Q: The target is the HTH-type transcriptional regulator SinR from Burkholderiaceae: MAQVCRVLGDNVKALRLVQGLSQEALALEAGLDRTYISQIERGVSNPSVLVLLKIAAVLKAEVSDLFIKKK

The starting minibinder is: MSERERKLAALKKYSREKIKEYKEKFEEAVEAGDSEELEELIDALDYEMDYMVDGFREIGGDPEQKELIFKASKLQSYYEDELNA

A: All structures and binding effects here are computed, not measured.

Q: Is binding to the target preserved, improved, or reduced following the binder substitutions D46Q and Y47S?

A: Greatly reduced, by prediction. D46, on binder helix 2, lies against target Q23 and hydrogen-bonds with S38 and, through backbone, R34. Y47 both rests on and hydrogen-bonds to R34. The variant has no reliable pose. Losing a negative charge and an aromatic ring near that arginine could hurt, but the two effects cannot be separated.

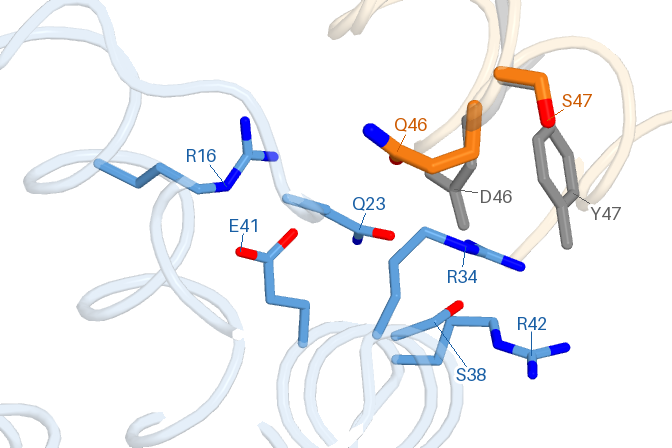
D46Q and Y47S near target Q23, R34 and S38, with old side chains gray, new ones orange and target residues blue. Here and below, any dashes link polar atoms that lie close in one sampled model; only those that persist from model to model count as bonds in the text.

Q: Could you give me your best estimate of whether D54N strengthens, weakens or preserves binding?

A: Weakens, by this estimate. D54, on helix 2, hydrogen-bonds to target S22. Asparagine could also do that, but the variant cannot be placed confidently, so the cause is uncertain.

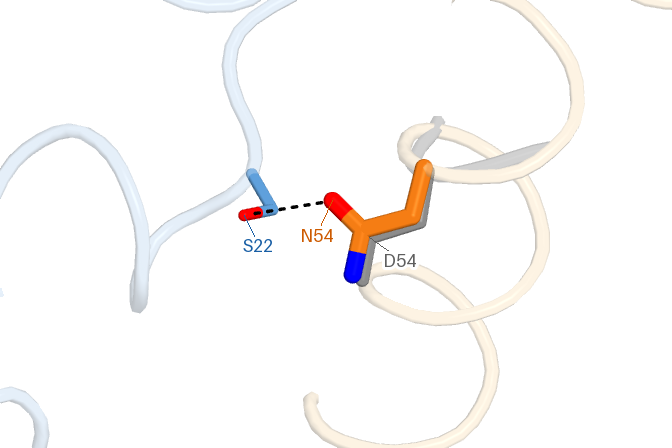
D54N beside target S22.

Q: True or false: S73A would cost the binder some of its binding.

A: False; predicted binding is retained. S73, on helix 3, only grazes target K13 and L17, so its hydroxyl seems dispensable. Alanine still brushes L17, and binder E80 gains a salt bridge with K13. The starting design remains the running best.

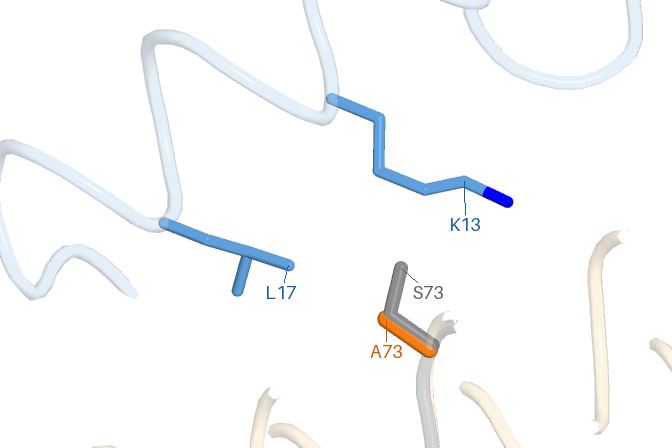
S73A with target K13 and L17.

Q: Describe how the E39D variant binds compared with the running best.

A: It is predicted to bind much more tightly and becomes the running best. Both acids at this helix 2 position form a salt bridge with target R42, and binder E80 now forms one too. The shorter aspartate may hold the arginine where both helices can reach it.

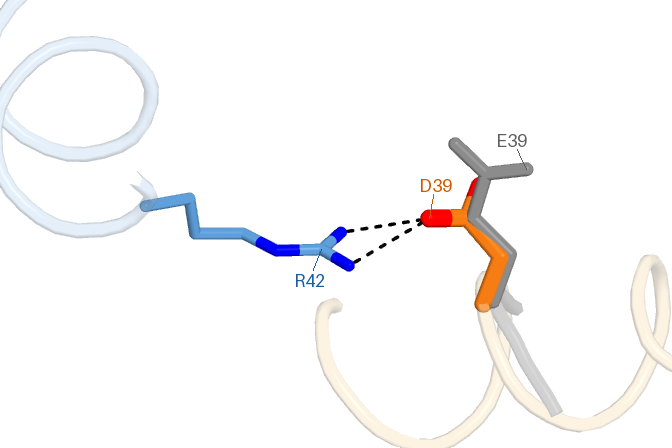
E39D beside target R42.

Q: After D50Q, how well does this binder bind?

A: Probably far less well than before. D50, on helix 2, nestles against target S22 and Q23, hydrogen-bonds to the backbone of Q23 and E24, and forms a salt bridge with R34. Glutamine is longer and neutral, likely a poor match for that arrangement, and no dependable pose emerges.

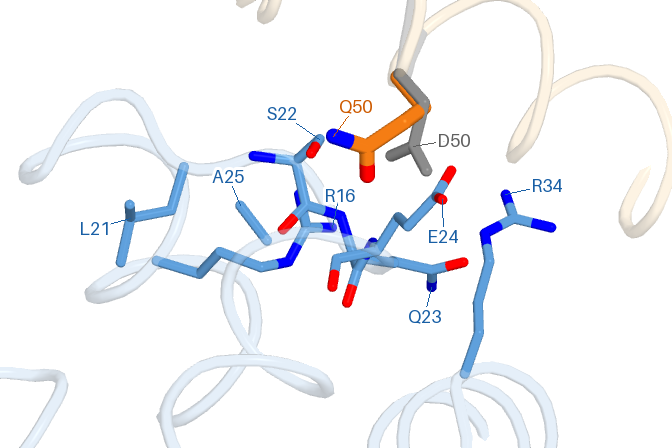
D50Q laid onto the earlier design's pose, with target S22, Q23, E24 and R34.

Q: Is binding preserved, improved, or reduced following D54N with F70Y?

A: Sharply reduced, in the prediction. N54 loses the hydrogen bond to target S22, keeping only a glancing contact. On helix 3, F70 covers target L17 and V18, whereas tyrosine keeps only L17. Binder M49 also loses contact with L17. Any of these losses could contribute.

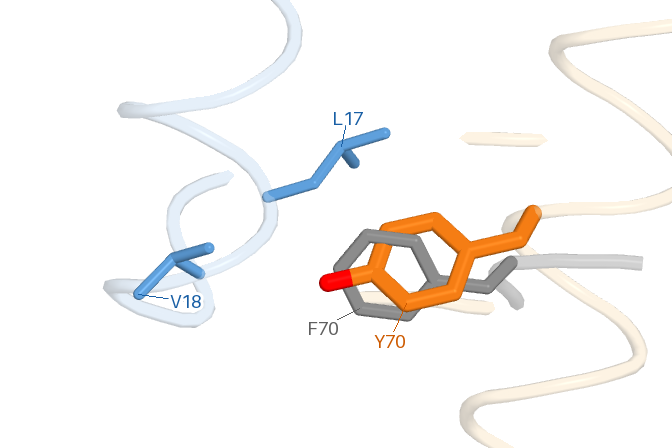
F70Y with target L17 and V18.

Q: What is your best estimate of whether E37R strengthens, weakens or preserves binding?

A: Preserves it, by this estimate. Neither side chain at this helix 2 position makes lasting contact with the target, which probably explains why reversing the charge matters so little.

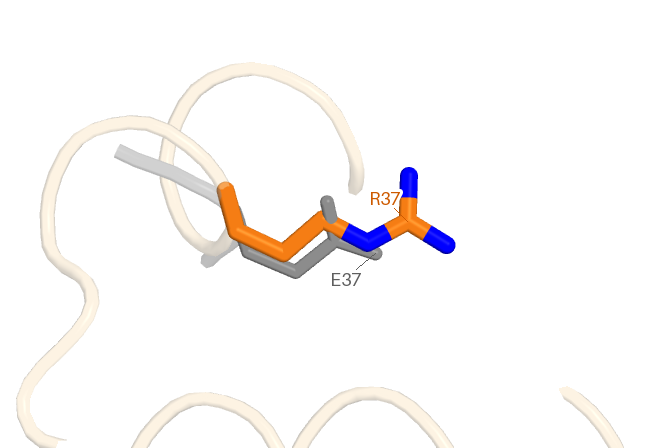
E37R, with no target residue close enough to be drawn.

Q: True or false: D50T would cost the binder some of its binding.

A: True, and the predicted loss is large, with no trustworthy pose. Threonine is small and polar, but branched and uncharged. Like glutamine, it cannot replace the salt bridge to target R34, and it may suit the backbone of Q23 and E24 poorly.

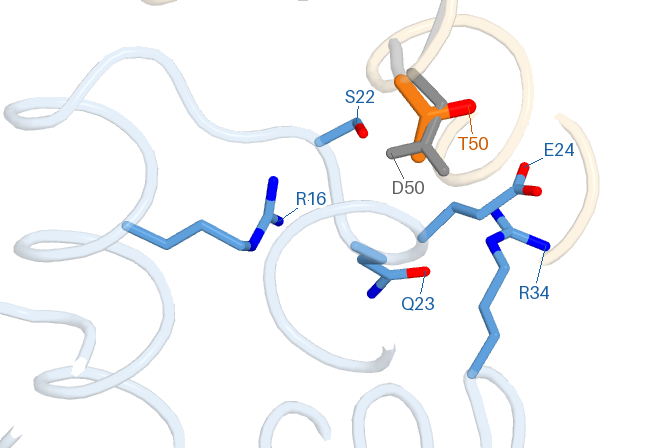
D50T laid onto the earlier design's pose, with target S22, Q23, E24 and R34.

Q: Describe how the variant with E37R and F70Y binds compared with the running best.

A: It is expected to bind about as well. R37 makes no steady contact. Y70 again keeps target L17 but not V18, and binder M49 again leaves L17. These losses seem tolerable, suggesting that the earlier drop involved D54N, alone or in combination. The running best still carries only E39D.

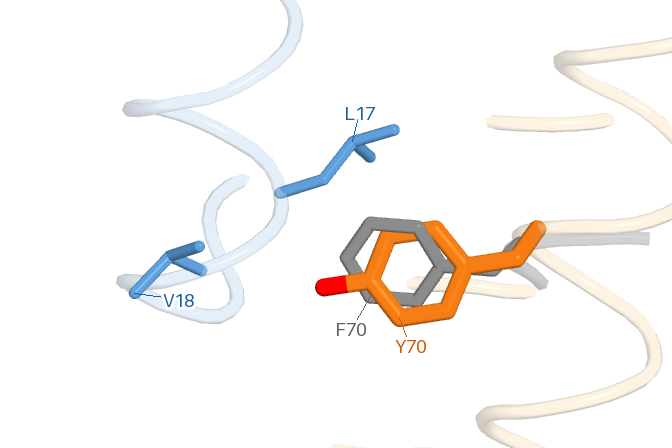
F70Y beside target L17 and V18.

Q: After F56N and F70Y, how well does this binder bind?

A: Probably better than before, and both substitutions join E39D in the running best. F56, on helix 2, only skims target G20, and asparagine makes no steady contact. Y70 rests on target L17, while binder K66 gains a hydrogen bond to the backbone of V18. Binder M49 loses L17, and binder R57 loses Q19 and G20. This exchange does not clearly explain the gain, which belongs to the pair, since F56N is untested alone.

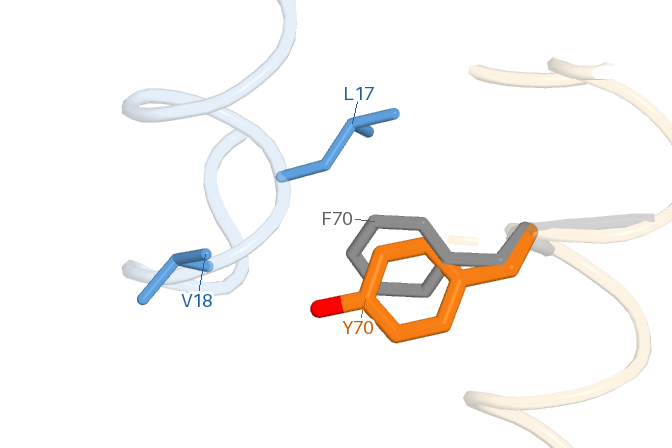
F70Y near target L17 and V18.

Q: Is binding preserved, improved, or reduced following E80Q?

A: Preserved, by prediction. On helix 3, the salt bridge from E80 to target R42 becomes a hydrogen bond, and glutamine also lies against target R6. Binder S73 and S77 gain hydrogen bonds with target K13, perhaps offsetting the lost charge. E80 stays in the running best.

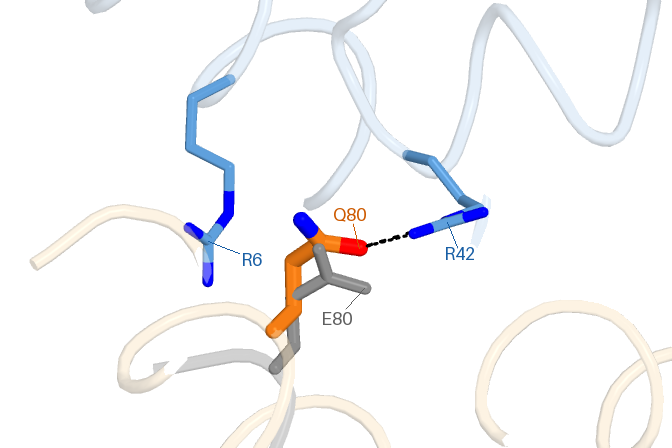
E80Q with target R6 and R42.

Q: Could you estimate whether D54H strengthens, weakens or preserves binding?

A: Weakens, by this estimate. The hydrogen bond to target S22 disappears, and histidine finds no stable contact in its place. Its ring may be the wrong shape to meet the serine.

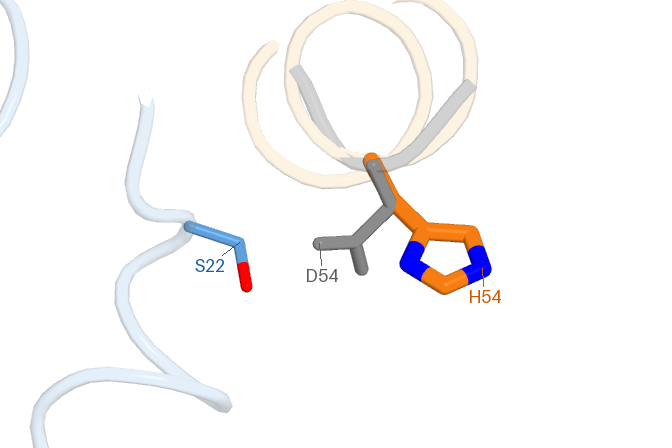
D54H beside target S22.

Q: True or false: D50Y would cost the binder some of its binding.

A: True; much of the predicted binding is lost, and the pose is unreliable. A bulky ring probably cannot fit against target S22, Q23 and E24. Like glutamine and threonine, tyrosine also lacks the charge to pair with R34.

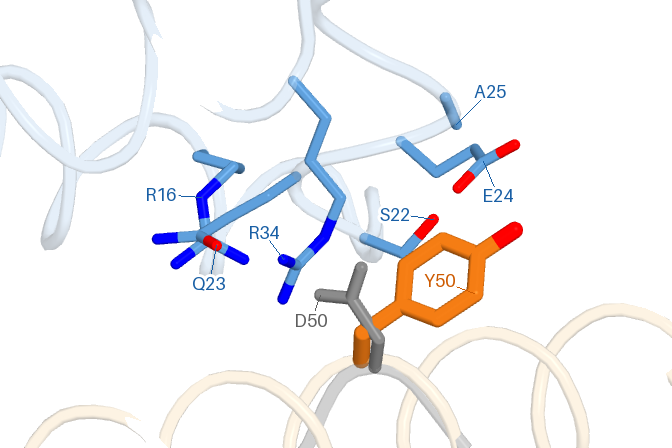
D50Y laid onto the earlier design's pose, with target S22, Q23, E24 and R34.

Q: Describe how the variant with S73A and E80Q binds compared with the running best.

A: Its modelled binding is about the same, so neither substitution is kept. A73 gives up the hydrogen bond that serine now makes to target K13 and just brushes L17. Q80 trades the R42 salt bridge for a hydrogen bond and leans on R6 and R42. Binder I69 gains contact with L17, possibly compensating.

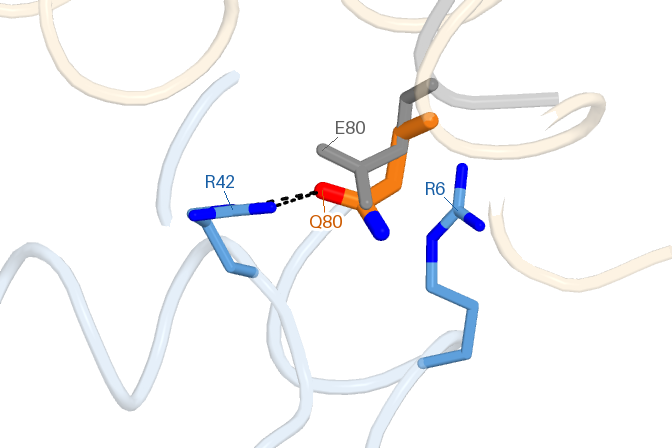
E80Q near target R6 and R42.

Q: After M1S and D54N, how well does this binder bind?

A: Probably about as well as before, and the running best stands. Position 1, in a loop, makes no steady contact either way. This time N54 keeps the hydrogen bond to target S22, and binder I69 gains contact with L17. That suggests the bond matters more than the charge, and that asparagine makes it only in some sequence contexts.

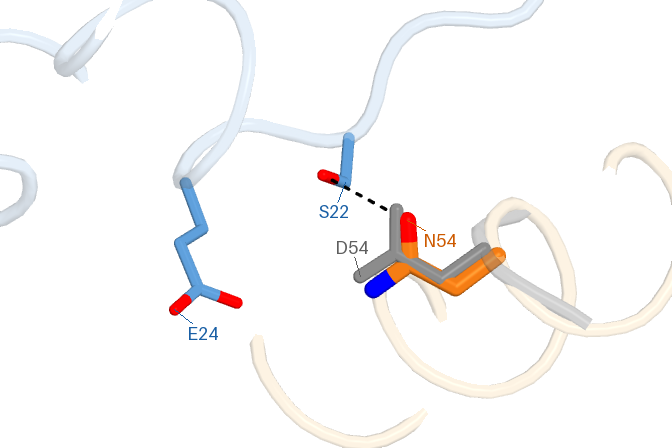
D54N with target S22 and E24.

Q: Is binding preserved, improved, or reduced following V53L?

A: Preserved, as modelled, so valine stays. V53, on helix 2, sits against the target loop of G20, L21 and S22. Leucine keeps those contacts and reaches L17, which binder M49 also regains. There seems to be room for the larger side chain, but the added contact brings no clear predicted benefit.

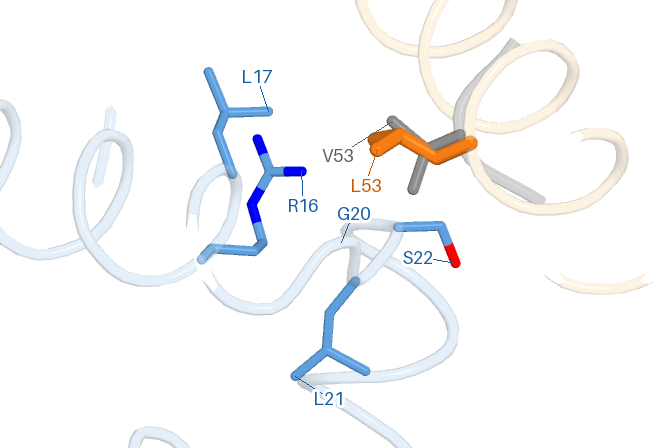
V53L with target L17, G20, L21 and S22.

Q: Which design is best overall?

A: The one carrying E39D, F56N and F70Y, which has a confidently modelled interface and is predicted to bind far better than the start: MSERERKLAALKKYSREKIKEYKEKFEEAVEAGDSEELDELIDALDYEMDYMVDGNREIGGDPEQKELIYKASKLQSYYEDELNA

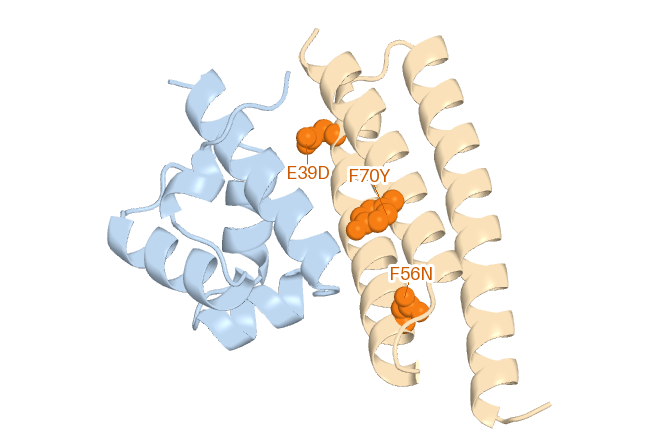
The final complex, with the target pale blue, the binder pale orange and side chains that differ from the start as orange spheres.

Q: What does this target want from a binder?

A: The predictions favor acidic side chains on binder helix 2 facing the target's arginines. D39 and D43 pair with R42, and aspartate is strongly preferred over glutamate at 39. D50 engages both R34 and the backbone of Q23 and E24, with binder D46 and Y47 alongside. Position 54 appears to need a hydrogen bond to target S22, made most reliably by aspartate.

Nonpolar contact comes from valine or leucine at 53, against the target's G20 to S22 loop, and an aromatic ring at 70, against L17. Tyrosine there is favored when paired with N56. Binder positions 37, 73 and 80 tolerate the substitutions tried.

The predictions argue against glutamine, threonine or tyrosine at 50, histidine at 54, and combining D46Q with Y47S. Asparagine at 54 is also risky.